# Side-chain replacements in a minibinder against a Leptospira YceI-like protein

The target is the lipid/polyisoprenoid-binding YceI-like domain-containing protein from Leptospira.

Target sequence: MKHFNQLVLSFLIFFTSQSYASEILKKEITFLAIHPMKEVHGVCKEIQVDSPQIQTSGTVYKLNSPFTIKIPILKIHSGDENRDSHIMEILGYPDIPEIIVVVESAESVGETYLIRGKLSIHGFTRDFQSSGKVEPNGVGQIRIFGKVNIQFSDFNLERPSLLFIKTKEEIEIGYDFLIKI

Starting binder sequence: MSEEDKKLVEKLVDLADEYLYGNDENANSPEGLKERRAMRKFLRKMISKKPRSEIKNGLYWFFFFLN

Backbone model:
């Protein structure tokens, strides 16, 4: 009798302690720079993401510790090889090979999540925040997506110009991740 | 202005003409040709007022927007 009860308790403890690591199933970062005559789109899918430690509490997701996203500048694609080379020059490649994002917190605020952290581009580090959406995607999966607006000048980035008219200062960065919890 | 400067200005005017009218099916009609001549005259006047360094920078960034 005593050995059976100890086996049952050990089995229950084992099953209750197993699920705080996550797996990244899909990942995408986009950017958009707007000129009155042309929108410039870029995308990076080959992103290095530390597995975030996410816990659930009822219907709310909690980030347990900061994590890092690394965006290799070589893997940013805009649909044109010449433009890709210019984007790399603007971003300081090869001296600076990556954009680095440190996600420091994610807090539930109504129907969205306030995501905060540090964004390092072109040798400058700035605070960022985003109101991201977190939606269920079947059993054990969540989709995390949203946008962050930045300014060219915040990172000392040269603004492209066409016929002497510069792009808007604002760059829209989009994120879209699918995670298994 | 120098001959070198005139060549830089004309190169940028030629690129702008191709960008604006290269896919316009009416670009070679009488109306299209009149519009292009007027636009080229306007661009040449505007660009010629800029310092050489700005003209060179304009050429450099033009290829960022192509395609």
């Amino acid at each position: 009798m005593k050995h059976f009860n100890q086996l049952v308790l050990s089995f229950l403890i084992f099953f209750t302690s197993q699920s705080y690591a996550s797996e990244i199933l899909k990942k995408e970062i986009t950017f958009l720079a707007i000129h009155p005559m042309k929108e410039v789109h870029g995308v990076c899918k080959e992103i290095q993401v530390d597995s975030p430690q996410i816990q659930t509490s009822g219907t709310v997701y909690k980030l347990n510790s900061p994590f890092t996203i690394k965006i290799p500048i070589l893997k940013i694609h805009s649909g044109d090889e010449n433009r890709d080379s210019h984007i790399m020059e603007i971003l300081g490649y090869p001296d600076i090979p990556e954009i680095i994002v440190v996600v420091e917190s994610a807090e539930s605020v109504g129907e969205t999540y306030l995501i905060r952290g540090k964004l390092s581009i072109h040798g400058f580090t700035r605070d960022f925040q985003s109101s991201g959406k977190v939606e269920p995607n079947g059993v054990g999966q969540i989709r995390i997506f949203g946008k962050v607006n930045i300014q060219f000048s915040d990172f000392n980035l040269e603004r492209p110009s066409l016929l002497f008219i510069k792009t808007k200062e604002e760059i829209e960065i989009g994120y879209d991740f699918l995670i298994k919890i | 202005m120098s001959e070198e400067d005139k060549k830089l200005v004309e190169k940028l005017v030629d690129l702008a003409d191709e960008y604006l009218y290269g896919n316009d099916e009416n670009a070679n009609s009488p109306e299209g040709l009149k519009e292009r001549r007027a636009m080229r005259k306007f661009l040449r006047k505007m660009i010629s007022k800029k310092p050489r360094s700005e003209i060179k920078n304009g050429l450099y960034w033009f290829f960022f927007f192509l395609n």

All structures and outcomes described here are computed predictions, not laboratory measurements.

## E54L and F64D

The first candidate combines E54L and F64D in binder helix 3 and ranks worse than the starting design, which remains the baseline. E54 only grazes target F164, whereas F64 lies against target V40, R83, H86, I87 and P160. The candidate cannot be placed reliably on the target. A charge in this partly nonpolar site is a likely cause, although the two replacements are not separated here.

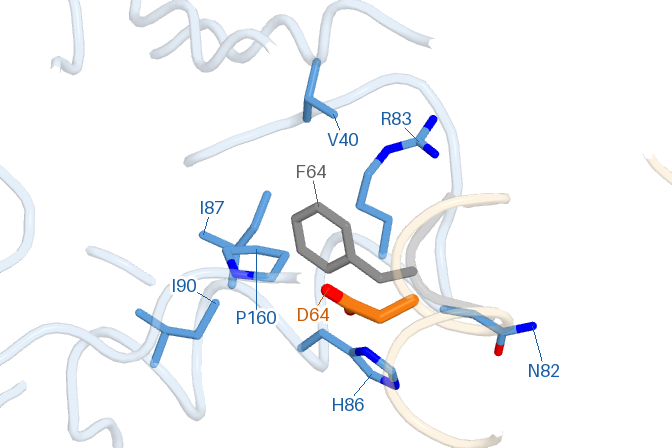
F64D laid onto the baseline pose, with the old side chain in gray, the new one in orange and target residues, including V40, R83 and H86, in blue. Here and below, any dashes link polar atoms that lie close in one sampled model; some don't hold up in repeat predictions, and the text doesn't count them.

## F65Q

Predicted binding is reduced by F65Q, in binder helix 3. The baseline phenylalanine nestles among target H35, K38, V40, P160, S161, L162 and T167. With glutamine, no dependable binding mode emerges, which suggests that a flexible polar amide cannot stand in for the broad nonpolar ring.

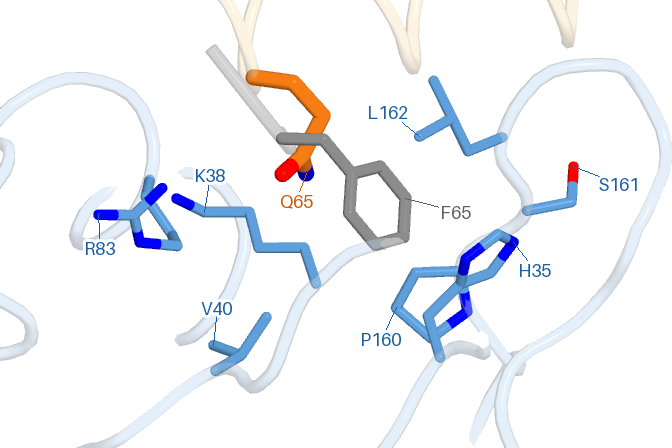
F65Q overlaid on the baseline pose, with target residues including H35, V40 and L162.

## Y19F

Y19F, in binder helix 1, gives a predicted gain. Both rings contact target M37 and L162, and elsewhere binder F65 acquires a backbone hydrogen bond to target K38. Removing the hydroxyl plausibly suits the two nonpolar neighbors while preserving the ring's fit. Y19F is carried forward into the baseline.

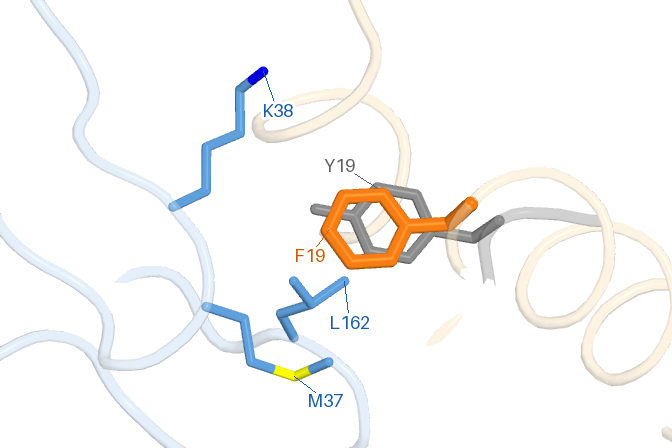
Y19F beside target M37, K38 and L162.

## G32V

With G32V in binder helix 2, predicted binding is essentially unchanged. Neither glycine nor valine makes lasting contact with the target, so the added side chain appears to offer the interface nothing. The baseline keeps G32.

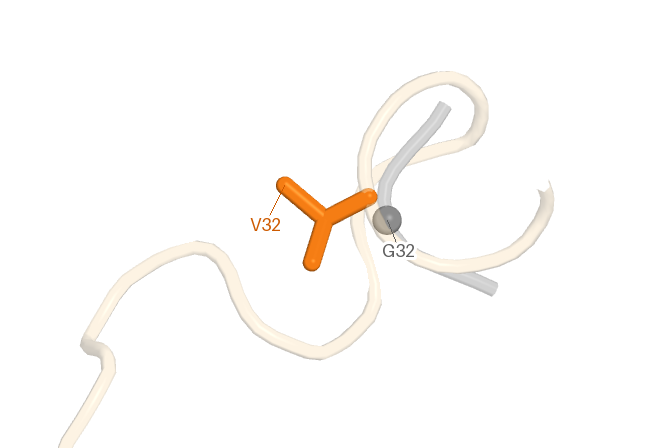
G32V, with no target residue near enough to be drawn.

## F65L

The F65L candidate ranks far worse. In the baseline, this helix 3 ring reaches from target H35, K38 and V40 to the loop around target P160, but the leucine variant has no trustworthy placement. Since leucine is also hydrophobic, the site seems to need the size or flat shape of phenylalanine as well as a nonpolar surface.

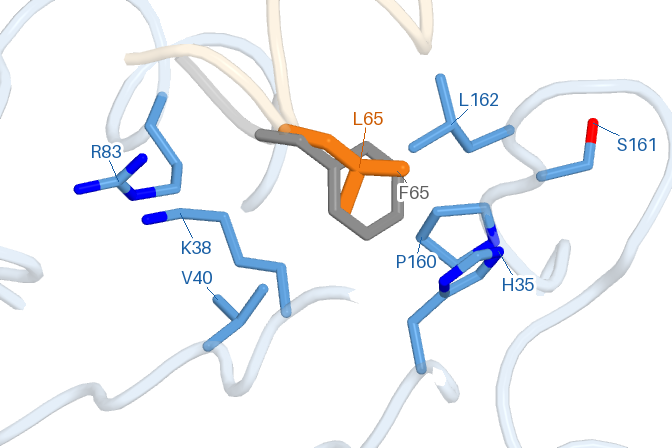
F65L among target residues including H35, K38, V40 and P160.

## M46G and F64I

Together, M46G in binder helix 2 and F64I in helix 3 cause a large predicted loss. M46 normally rests against target F164, and F64 occupies the site around target R83, H86 and P160. The new complex is too uncertain for its contacts to be read. Glycine removes a packing side chain and may loosen the helix, while branched isoleucine may fit poorly in place of a ring. Either or both could be responsible.

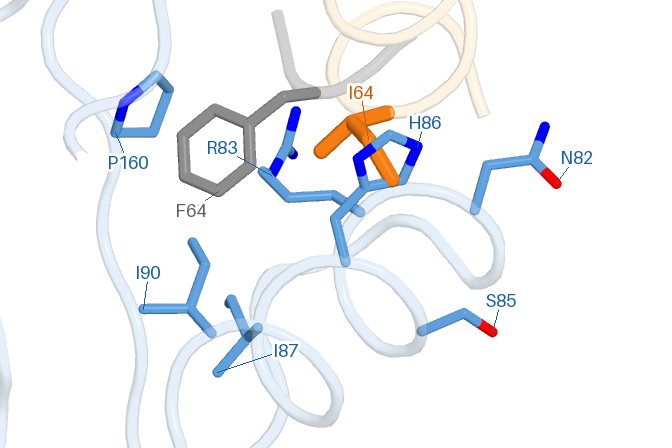
F64I superimposed on the baseline pose, near target R83, H86, I87 and P160.

## W61T

W61T, in binder helix 3, sharply reduces predicted binding. The tryptophan spans target H86, I90, E158 and P160 and forms a hydrogen bond to E158. Threonine leaves the binder without a well-defined position on the target. Although it can also donate a hydrogen bond, it is probably too short to bridge these residues.

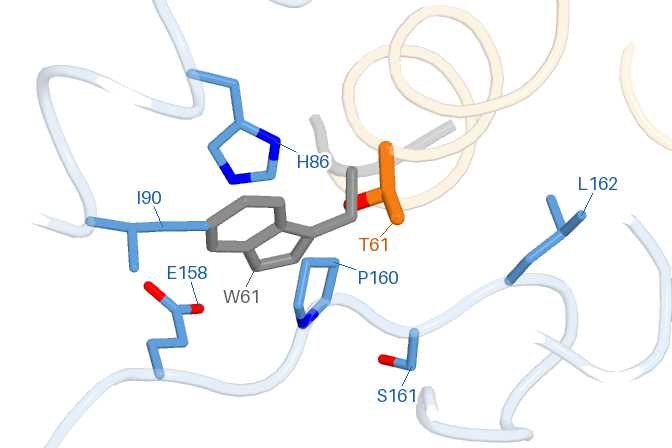
W61T with target residues including H86, I90, E158 and P160.

## W61A

At the same binder position, W61A ranks far worse than the baseline. Only a methyl group remains where the indole meets target I90 and P160, and again no reliable complex is predicted. Alanine favors helices, so missing interface contact is a more likely explanation for both W61 results than a destabilized helix.

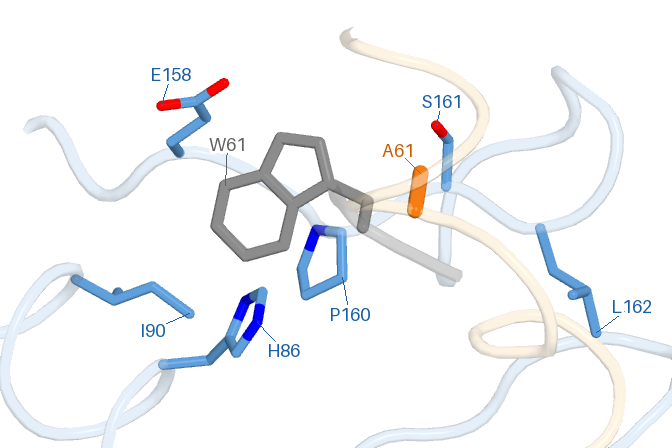
W61A laid onto the baseline pose, near target H86, I90, E158 and P160.

## F19M

The helix 1 replacement F19M leaves predicted binding about the same. Methionine keeps the contacts with target M37 and L162, and neighboring binder L20 gains contact with M37. A long, flexible nonpolar side chain can apparently cover this patch about as well as a ring. F19 stays in the baseline.

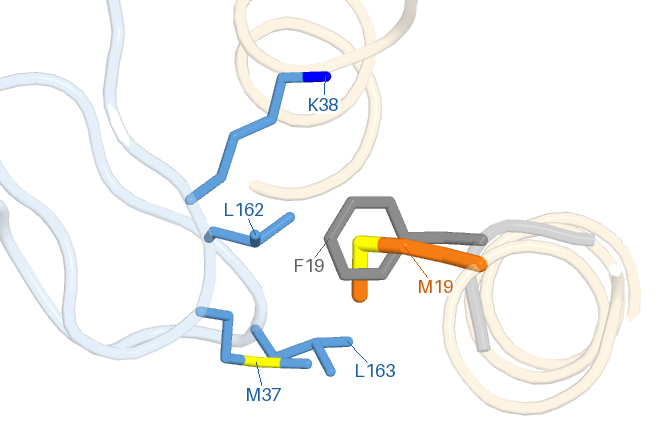
F19M beside target M37, K38, L162 and L163.

## F64L

A large predicted loss follows from F64L alone. The original helix 3 residue touches target V40, R83, H86, I87 and P160 and makes a backbone hydrogen bond to R83, whereas the candidate's placement is unresolved. Even this conservative hydrophobic replacement is poorly tolerated, pointing to a need for the ring's area or shape.

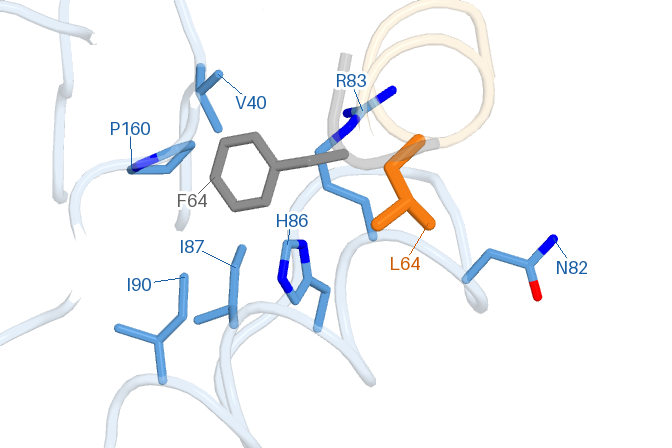
F64L among target residues including V40, R83, H86 and P160.

## F63D

With F63D in binder helix 3, predicted binding is greatly improved. The phenylalanine only skims target D80, N82, R83 and H86, while the aspartate settles against N82 and forms a hydrogen bond to H86. A short hydrogen-bond acceptor likely suits this polar patch better than a bulky nonpolar ring.

The gain comes even though binder F64 loses its contact with target I87 and binder F65 loses its backbone hydrogen bond to target K38. The baseline now carries Y19F and F63D.

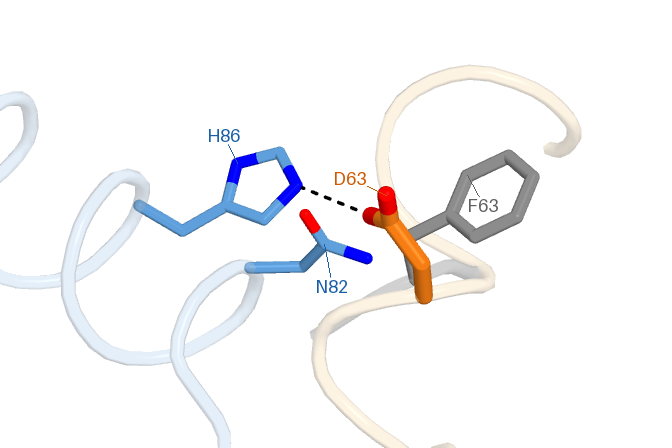
F63D next to target N82 and H86.

## F64D

On the updated baseline, F64D by itself ranks far worse. It removes the ring that sits against target V40, R83, H86 and P160, and the binding mode becomes uncertain. Aspartate thus has opposite effects at adjacent binder positions. It finds a polar partner at 63, but at 64 it presumably sacrifices packing and brings a charge into a site where burial is costly.

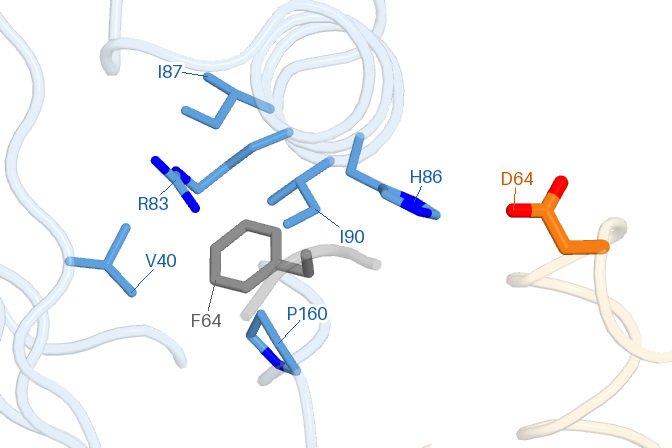
F64D overlaid on the baseline pose, with target residues including V40, R83, H86 and P160.

## F19I and E54W

Pairing F19I in binder helix 1 with E54W in helix 3 greatly reduces predicted binding. In this baseline F19 reaches target M37, K38 and L162, but isoleucine retains only L162. W54 lies against target F164, which E54 merely brushes, and binder L20 gains contact with target M37.

Meanwhile, binder L12 and M46 lose contact with F164, and binder N67 no longer rests against target D80. The tryptophan may displace the existing partners of F164, and isoleucine may cover its patch less well, but their contributions cannot be separated.

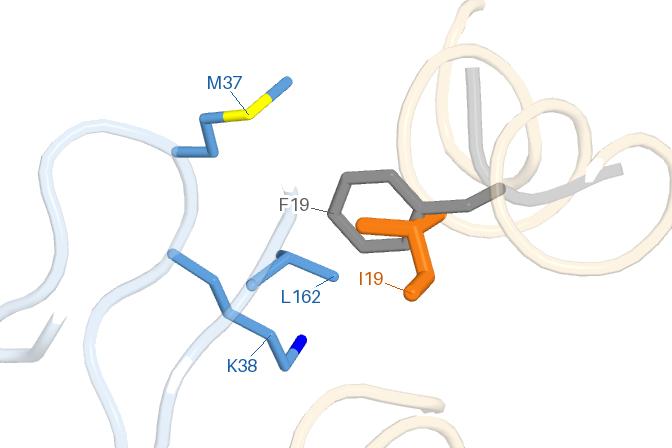
F19I beside target M37, K38 and L162.

## F62L

The candidate carrying F62L in binder helix 3 ranks worse. F62 presses against target L162 and L163, whereas leucine makes only glancing contact with target S161 and L162. The smaller side chain probably covers this loop less fully.

Nearby contacts also shift. Binder Y60 trades its backbone hydrogen bond to target H86 for another hydrogen bond to that residue, and binder W61 exchanges target H86 for S161. Binder F64 regains target I87, while binder D63 loses its packing against target N82.

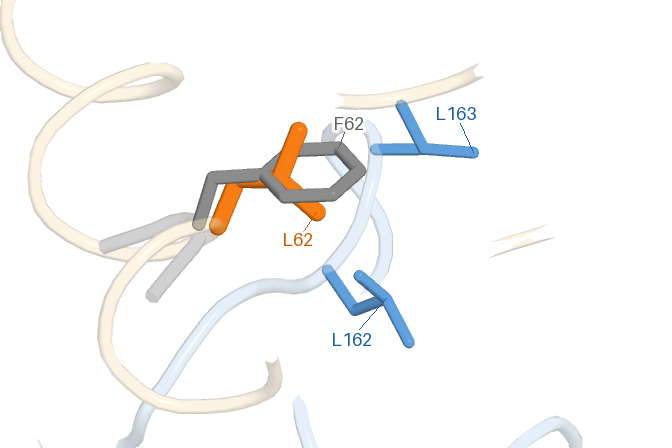
F62L next to target L162 and L163.

## L12K and D63F

L12K in binder helix 1, combined with D63F in helix 3, produces a large predicted loss. In the baseline, L12 contacts target F164, and D63 engages target N82 and H86. The candidate has no dependable position on the target. D63F reverses a strongly favorable replacement and could explain much of the loss. Lysine may also be a poor partner for F164, but its effect is not isolated.

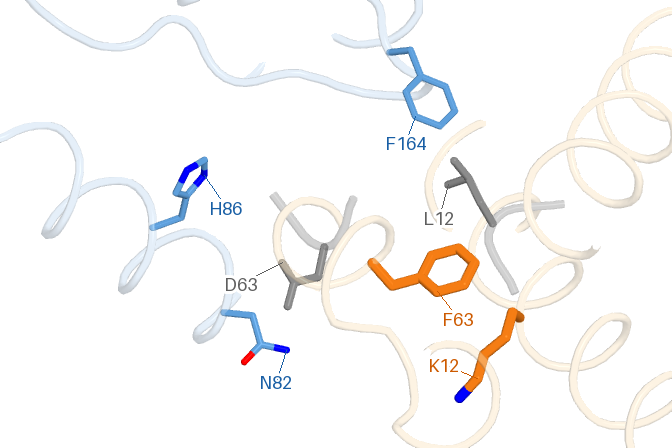
D63F and L12K with target N82, H86 and F164.

## F65V

Predicted binding falls steeply with F65V in binder helix 3. The ring's contacts extend from target H35 and V40 to L162 and T167, and no reliable arrangement is found with valine. A short, branched side chain probably leaves this site underfilled, consistent with the losses for glutamine and leucine.

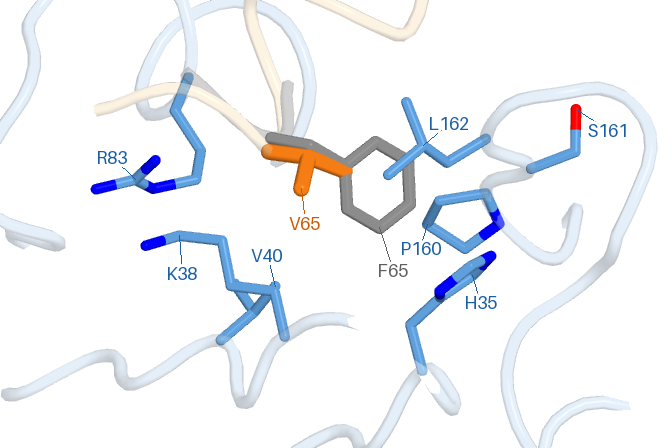
F65V among target residues including H35, V40, P160 and L162.

## L20F and E54D

The combination of L20F in binder helix 1 and E54D in helix 3 ranks better. L20 scarcely reaches target M37, whereas F20 lies against both M37 and target L163. D54 also makes fuller contact with target F164 than E54 does. Wider nonpolar coverage by the new ring is a plausible contributor, but neither replacement can be credited alone. Both are carried forward.

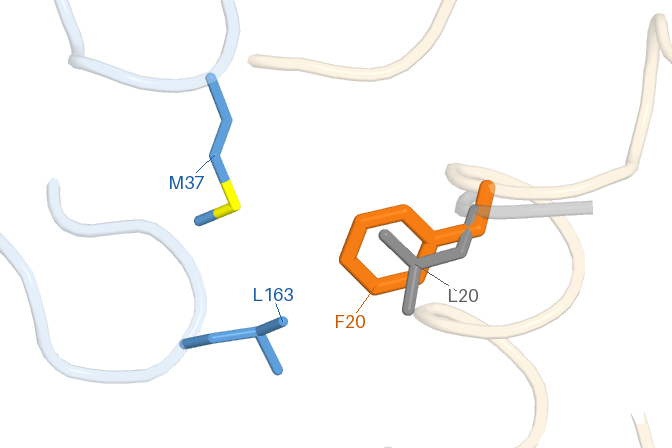
L20F beside target M37 and L163.

## The design with Y19F, L20F, E54D and F63D

This last candidate is the best overall. It ranks far better than the starting design, and its interface is predicted with confidence.

Final binder sequence: MSEEDKKLVEKLVDLADEFFYGNDENANSPEGLKERRAMRKFLRKMISKKPRSDIKNGLYWFDFFLN

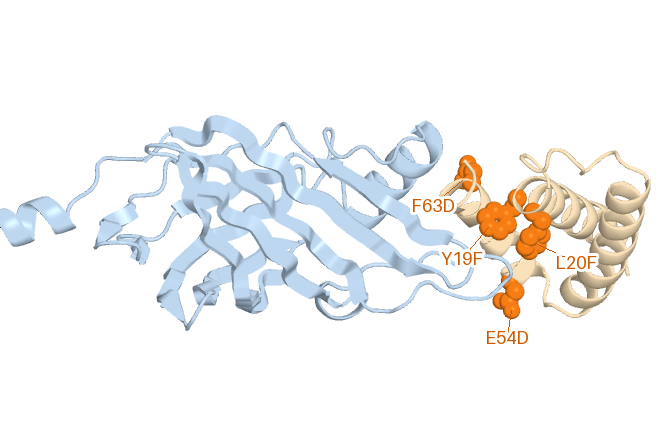
The whole final complex, with the target in pale blue, the binder in pale orange and the side chains that differ from the start as orange spheres.

## What the target wants from a binder

The predictions favor an aromatic cluster on binder helix 3. W61 spans target H86, I90, E158 and P160, and F62 covers target L162 and L163. F64 sits among target V40, R83, H86 and P160, while F65 lies between target H35, K38 and V40 and the P160 loop. Within this cluster, binder position 63 faces polar target N82 and H86 and strongly favors aspartate over phenylalanine. Binder Y60, L66 and N67 add hydrogen bonds on either side, although their preferences are untested.

On binder helix 1, the predictions favor sizable nonpolar side chains facing target M37, L162 and L163. Phenylalanine ranks above tyrosine at position 19, and methionine does about as well as phenylalanine. Binder F20 is supported only together with D54, which joins binder L12, M46, I47 and K50 around target F164.

The clearest replacements to avoid are smaller, nonaromatic residues at binder positions 61, 62, 64 and 65. Every one tried reduces predicted binding, including hydrophobic leucine at the last three. L12K, M46G, F19I, E54L and E54W also warrant caution, although each appears only in a pair, so its own share of the predicted loss is unknown.